# Mutating a nanobody against a PqqD family protein

A tyrosine flanked by a glutamate and an aspartate marks one loop of this target, a PqqD family protein from the Bacteroidota/Chlorobiota group. All structures and outcomes described here were computed, and none came from an experiment.

Target sequence: MPIEKSYQRISNSVSGLLDDELVMMDIEKGKYFSLNIVATHIWEYIKEPRTFPEICDYLLSEYDVDEATCKKEVSELITELEKLGLVLRK

Starting nanobody: DVQLQASGGGSVQAGGSLRLSCVASQNIFTFFAMGWYRQVPGSQRERVALIYGRKTEYAGSVEGRFTISRDNAKNSIYLQMNNLKPEDSAVYYCRADLIRSYWGQGTQVTVSS

Here is the predicted structure of the unmutated complex.
């Protein structure tokens, strides 16, 4: 079986919504950060494990954006969320 | 580096109209979403209008009076504001979204009664 990497958000209760945009607190650093509407939609979509192509296809179906931009932006978001420990690779 | 330049603010009497413009430093069809926000002193910025995909969304207080639009050839979005009320007085900001958001400088709208 080929191993495709999936990404899943951690279960975390340190969040809320402001104008349908997610606001989170990084307790260890005492910082707030937010996900805009697009990043929040990705965050909701990865409640279940999703591969990188699945995340990109989701966005391409929801937004009128070119594939190259979509791939670049999703990669950047997933990388940042992994760095913050908010997303697990499976 | 994304830069946004908002303009078109000014003073009008209640019932008047204004059209705001926001010019982006890159093609606007590369953004997932764009929108207009406004802020009065002492308050948080509030979303006024949003455009993404083939959808538009408006704050309830402006629905039916304001129209957001875009012109890809000019790398611009607009906010047509009709039937203006004194409570619409604010600094108006445009925003463009990739996975991060980019803000323009504000343009002042003042509606006198």
């Amino acid at each position: 079986m080929p191993i495709e990497k999936s990404y899943q958000r951690i279960s975390n209760s340190v969040s809320g919504l402001l104008d349908d945009e997610l606001v989170m607190m990084d307790i260890e650093k005492g910082k707030y950060f937010s996900l805009n509407i697009v990043a929040t939609h990705i965050w909701e979509y990865i409640k279940e494990p999703r591969t990188f192509p699945e995340i990109c296809d989701y966005l391409l179906s929801e937004y009128d954006v070119d594939e190259a931009t979509c791939k670049k932006e999703v990669s950047e978001l997933i990388t940042e969320l992994e760095k913050l420990g908010l997303v697990l690779r499976k | 580096d994304v830069q946004l330049q908002a303009s078109g603010g000014g003073s009008v009497q209640a019932g008047g109209s204004l059209r705001l413009s926001c010019v982006a430093s890159q093609n606007i069809f590369t953004f997932f979403a764009m929108g207009w926000y406004r802020q009065v002193p002492g308050s948080q910025r509030e979303r006024v209008a949003l455009i993404y995909g083939r959808k538009t969304e408006y704050a309830g207080s402006v629905e039916g009076r304001f129209t957001i639009s875009r012109d890809n050839a000019k790398n611009s979005i607009y906010l047509q504001m009709n039937n203006l009320k004194p409570e619409d007085s604010a600094v108006y900001y445009c925003r463009a979204d990739l996975i991060r958001s980019y803000w323009g400088q504000g343009t002042q709208v003042t509606v006198s009664s």

Residues are numbered sequentially along each chain, without an antibody numbering scheme. In the starting model, binder F32 in CDR1 nestled against that tyrosine, Y63, and the target's V38, L59, V65 and E73. CDR3 hydrogen-bonded to target N36 and E73, while binder arginines paired with target D20, E21 and D64. Each mutant was compared with the baseline, the best design up to that point.

## Mutant 1: A33I

A33I was strongly disfavored by the calculation. This CDR1 alanine had made no steady target contact, and with isoleucine the model could not place the binder reliably. The larger, branched side chain may have crowded its surroundings.

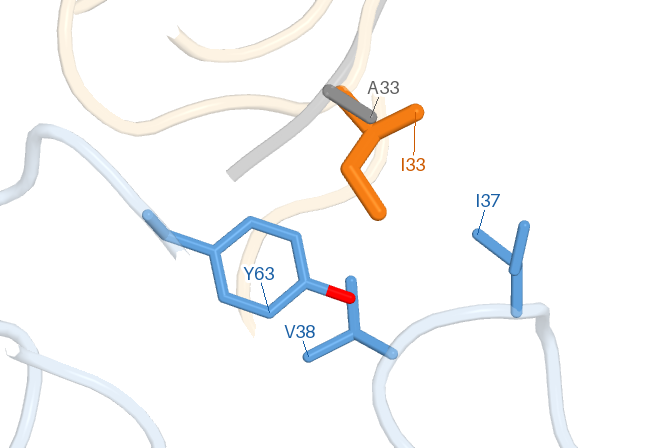
A33I laid onto the earlier pose near target I37, V38 and Y63, with the old side chain gray, the new one orange and target residues blue. These views use one predicted model apiece and draw its polar contacts as dashes; a bond that most other predictions lack is treated as absent in the text.

## Mutant 2: F32Y

F32Y made the nanobody much less likely to bind, by the model. The phenylalanine had occupied a largely hydrophobic patch, and tyrosine yielded no dependable pose. Burying a hydroxyl without a hydrogen-bond partner is costly, which may explain the result.

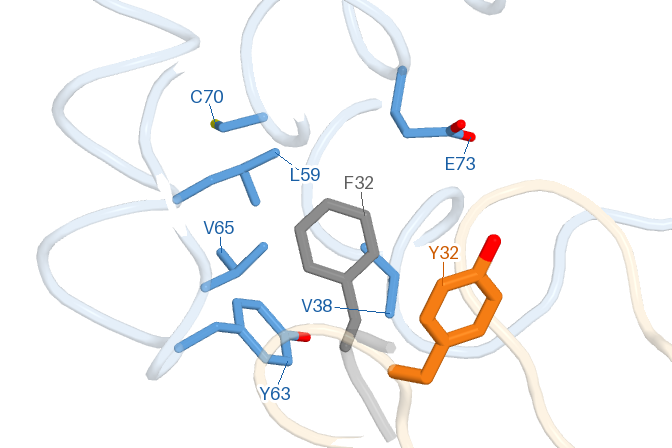
F32Y laid onto the earlier pose among target V38, L59, Y63, V65, C70 and E73.

## Mutant 3: I99T

The calculation favored I99T in CDR3. Isoleucine had rested against target E73, E76 and L77, with backbone hydrogen bonds to N36 and E73. Threonine gave up E76 and N36 but added a hydrogen bond to E73, while binder R100 took up a backbone bond to N36. A polar group probably suited this acidic helix better. I99T entered the baseline.

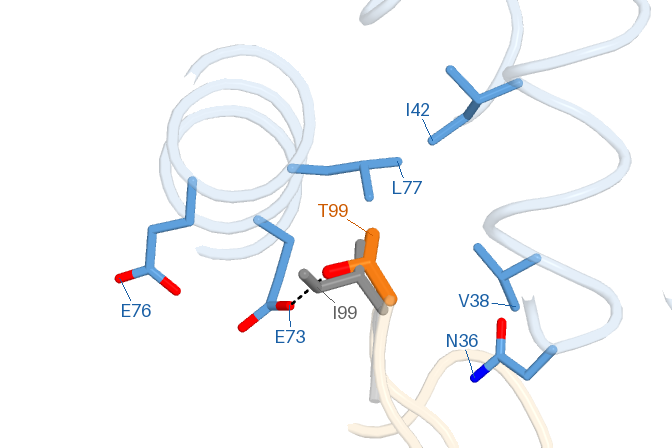
I99T with target N36, V38, I42, E73, E76 and L77.

## Mutant 4: L98K, T99W and S101Q

Together, L98K, T99W and S101Q were heavily disfavored. These CDR3 positions had bonded to target N36 and E73, and no reliable pose survived their replacement. Longer or bulkier side chains may have disrupted the fit, but no single mutation could be blamed.

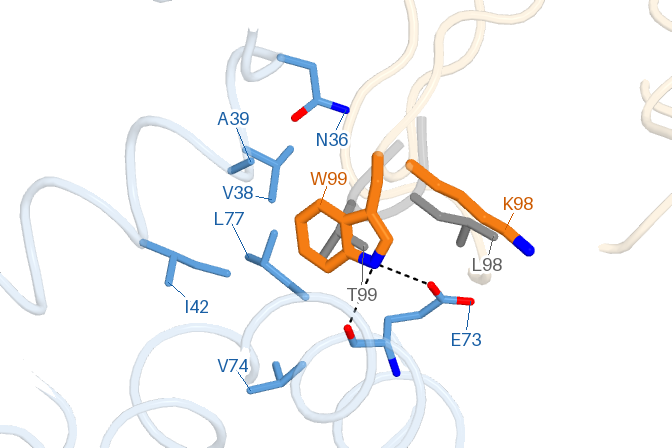
T99W and L98K with target N36, V38, A39, I42, E73, V74 and L77.

## Mutant 5: F31I

With F31I, the binder was much more likely to bind, by the model. This CDR1 phenylalanine had lacked steady contacts, and isoleucine only grazed target D64 and V65. The gains lay elsewhere: binder F29 made a backbone-to-backbone hydrogen bond with target D66, binder Y52 met target H41, and binder K55 formed a salt bridge with target E62. Removing the ring perhaps let the loops settle better. F31I was carried forward.

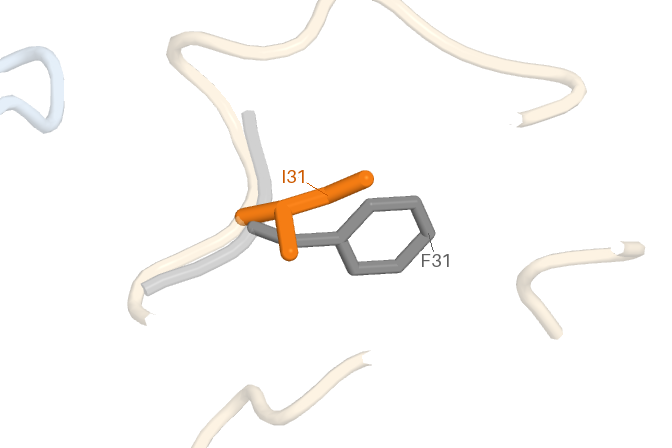
F31I, with no target residue near enough to be drawn.

## Mutant 6: G53S

G53S left the predicted likelihood of binding about the same. Like glycine, serine at this CDR2 position only brushed target E62, Y63 and D64. Binder F32 lost a contact with target C70, apparently at little cost. The baseline kept glycine.

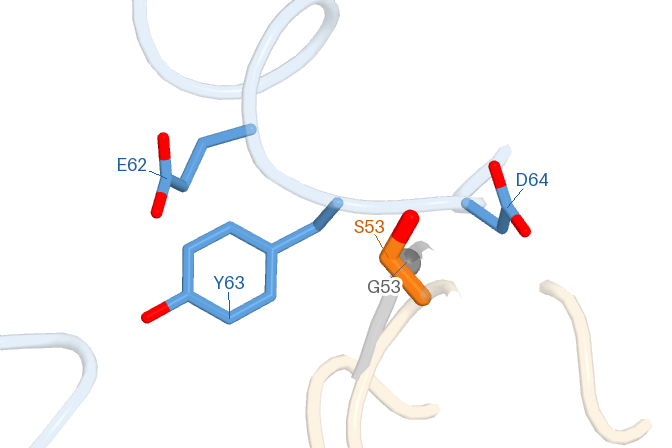
G53S beside target E62, Y63 and D64.

## Mutant 7: F29L, Y52H and L98V

The combination of F29L, Y52H and L98V was disfavored. In CDR1, leucine kept the backbone bond to target D66 but lost the ring's contact with D64. In CDR2, histidine only skimmed target I37, H41 and Y63, where tyrosine had leaned on the latter two. V98 preserved leucine's contacts, while binder K55 lost its salt bridge. Looser packing was a plausible cause, though the mutations could not be separated.

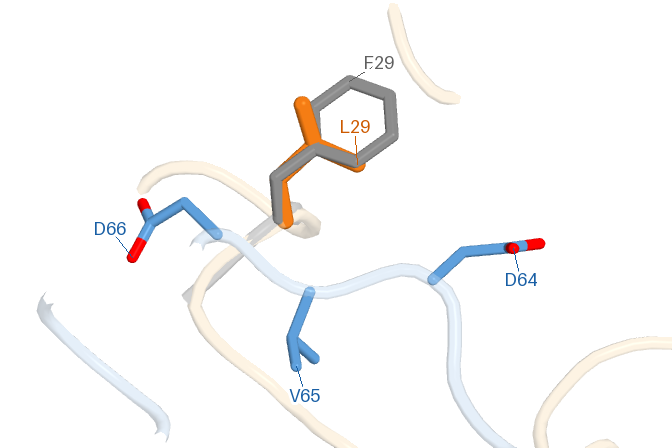
F29L beside target D64, V65 and D66.

## Mutant 8: A33I

On the baseline carrying I99T and F31I, A33I made binding less likely, by the model. Alanine had just reached target Y63, whereas isoleucine pressed against I37, V38 and Y63. However, binder F29 lost its hold on target D64 and D66, and binder F32 lost C70. The added bulk seemed to buy local contact by displacing the rest of CDR1.

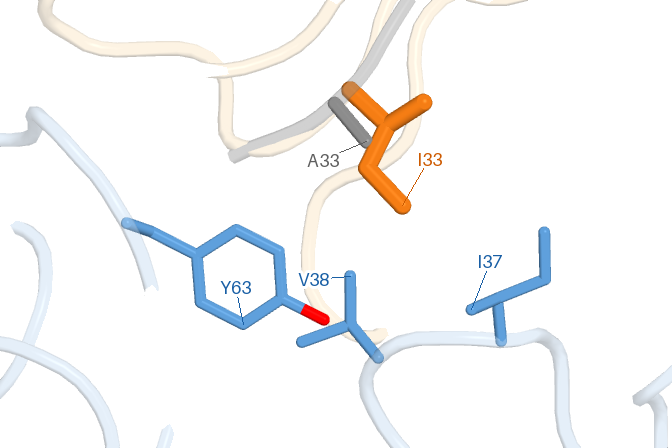
A33I with target I37, V38 and Y63.

## Mutant 9: L98I

The calculation disfavored L98I. Isoleucine retained leucine's backbone bond to target N36 and its contact with E73, but neighboring binder T99 lost its backbone bond to E73. Isoleucine branches closer to the main chain, which may have strained this stretch of CDR3.

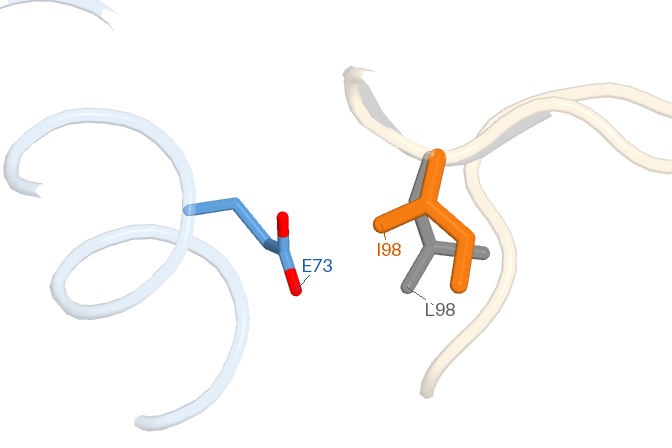
L98I beside target E73.

## Mutant 10: F32E

F32E came out far less likely to bind in the model. Phenylalanine had contacted target V38, L59, Y63, V65, C70 and E73, and glutamate gave no trustworthy pose. A negative charge among hydrophobic groups and beside E73 was probably a poor match. As with tyrosine, the patch appeared to reject polarity.

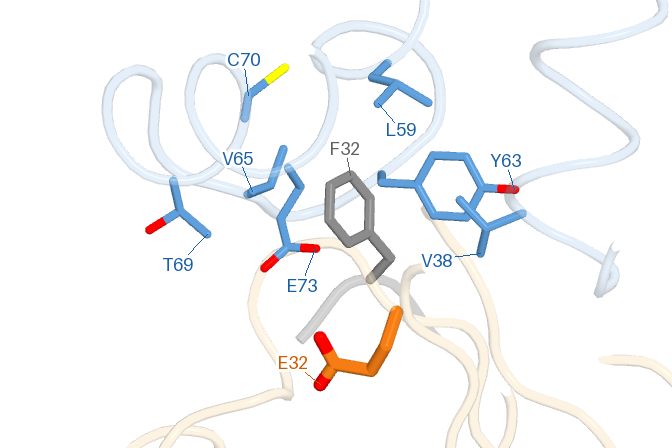
F32E among target V38, L59, Y63, V65, T69, C70 and E73.

## Mutant 11: Y52W

Y52W was disfavored by the calculation. Tryptophan kept tyrosine's contact with target Y63 but lost H41, and binder F32 slipped away from target C70. The larger ring system may have fitted awkwardly here.

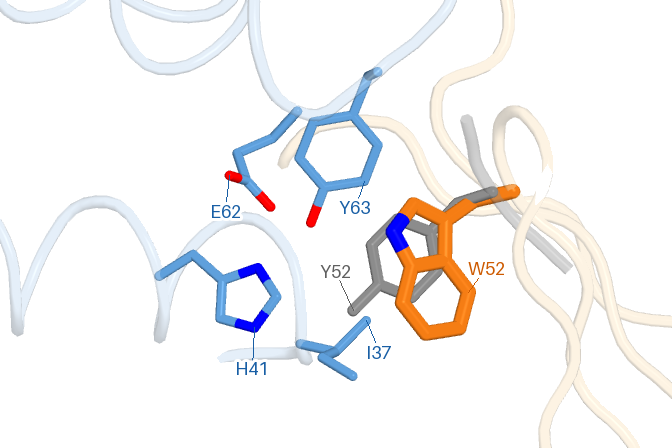
Y52W near target I37, H41, E62 and Y63.

## Mutant 12: L50R, Y52A and T99R

L50R, Y52A and T99R together made the binder more likely to bind, by the model. In CDR2, R50 lay against target I37, which leucine had hardly reached, and A52 kept contact with Y63 while giving up H41. R99 retained threonine's backbone bond to target E73 and its contact with L77. It also formed salt bridges with E73, E76 and E80, despite sitting near the like-charged K72.

In the binder's framework, Y37 gained a hydrogen bond to target D20 and Q44 met target L18, though R47 lost its bond to the target's D19 backbone. Charge pairing with the acidic helix was an attractive explanation, but no mutation was tested alone. All three joined the baseline.

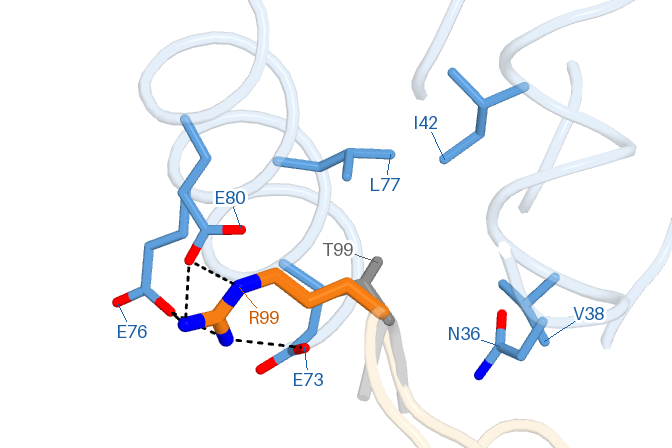
T99R with target N36, V38, I42, E73, E76, L77 and E80.

## Mutant 13: R100G

The calculation strongly disfavored R100G. This CDR3 arginine had supplied a backbone bond to target N36 and a salt bridge to E80, and with glycine the binder's placement became uncertain. Glycine removed the charge and probably loosened the loop as well.

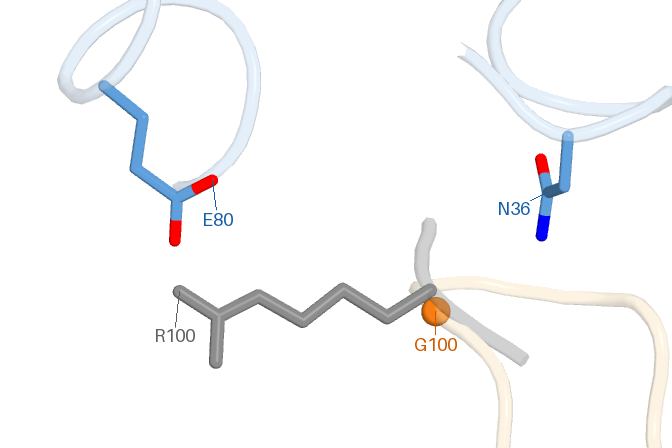
R100G laid onto the earlier pose near target N36 and E80.

## Mutant 14: R95Y

R95Y left the nanobody much less likely to bind, by the model. The CDR3 arginine had hydrogen-bonded to the backbone of target D19, whereas tyrosine found no steady partner. The pose shifted, and binder Y37 and Q44 lost their contacts with target D20 and L18. Binder E57 and D97 ended up near target D20 and E21, respectively, where repulsion would be expected. Arginine had probably helped position the binder at this acidic turn.

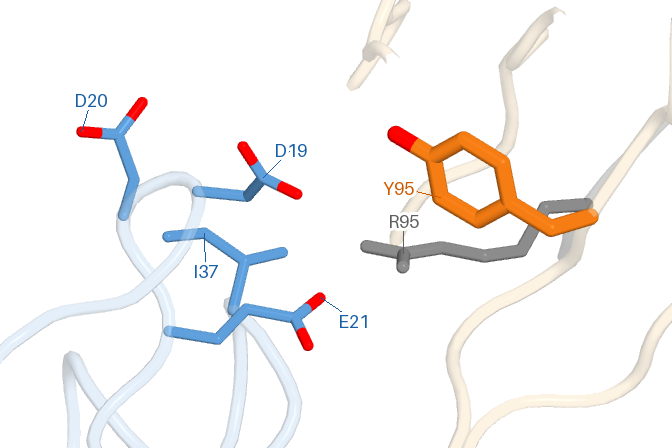
R95Y near target D19, D20, E21 and I37.

## Mutant 15: L98I

In the baseline containing R99, L98I was strongly disfavored. Its own contacts with target N36 and E73 again matched those of leucine. Binder R50 gained a backbone partner in target D19 and a salt bridge with E21, but binder Y37 and Q44 lost their contacts with D20 and L18, and binder E57 approached the like-charged D20. The local contacts did not explain so large a penalty.

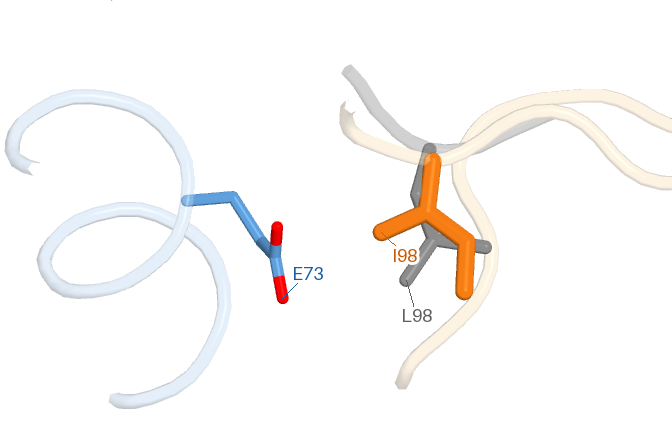
L98I next to target E73.

## Mutant 16: G53P, L98I and R100L

Combining G53P, L98I and R100L made binding far less likely, by the model. No credible pose remained to preserve the CDR3 bonds to target N36 and E80. Leucine could not replace arginine's salt bridge, L98I had already fared poorly alone, and proline may have constrained CDR2. Their separate shares were unknown.

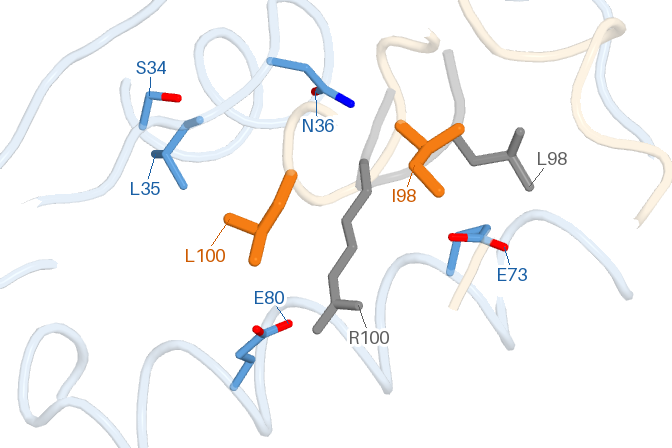
R100L and L98I with target S34, L35, N36, E73 and E80.

## Mutant 17: G53A, R100F and S101P

G53A, R100F and S101P were, as a set, heavily disfavored by the calculation. The model again found no convincing placement. Phenylalanine lacked the charge to pair with target E80, and proline could not donate a hydrogen bond to target N36 as serine could. Serine had been tolerated at binder position 53, so the CDR3 mutations were the likelier cause.

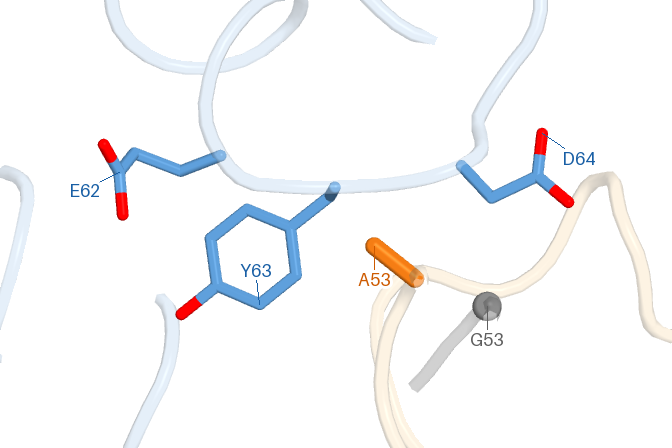
G53A beside target E62, Y63 and D64.

## The best design

Mutant 12 was the best overall, differing from the start by F31I, L50R, Y52A and I99R. It was much more likely to bind than the starting nanobody, by the model, and its interface was predicted with confidence.

Final sequence: DVQLQASGGGSVQAGGSLRLSCVASQNIFTIFAMGWYRQVPGSQRERVARIAGRKTEYAGSVEGRFTISRDNAKNSIYLQMNNLKPEDSAVYYCRADLRRSYWGQGTQVTVSS

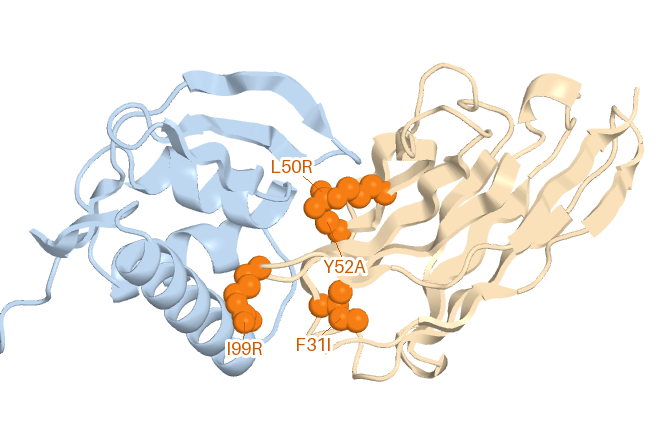
The final complex, with the target pale blue, the binder pale orange and side chains that differ from the start as orange spheres.

## What the predictions favor at this target

The predictions favored a nonpolar ring at binder position 32, seated against target V38, L59, Y63 and V65. Around it, they preferred isoleucine to phenylalanine at 31 and a small alanine at 33, with F29 bonding through its backbone to target D66.

Along the target's acidic helix, they favored a polar or positive residue at binder position 99 and arginine at 100, facing E73, E76 and E80. Binder L98, R100 and S101 held target N36. At the target's D19 and D20, binder R95 and framework residues Y37, R45 and R47 supplied hydrogen bonds and positive charge. The support for R50, A52 and R99 came only as a group.

The calculations argued against polar groups at binder position 32, extra bulk at 33 or 52, isoleucine at 98, and loss of arginine at 95 or 100.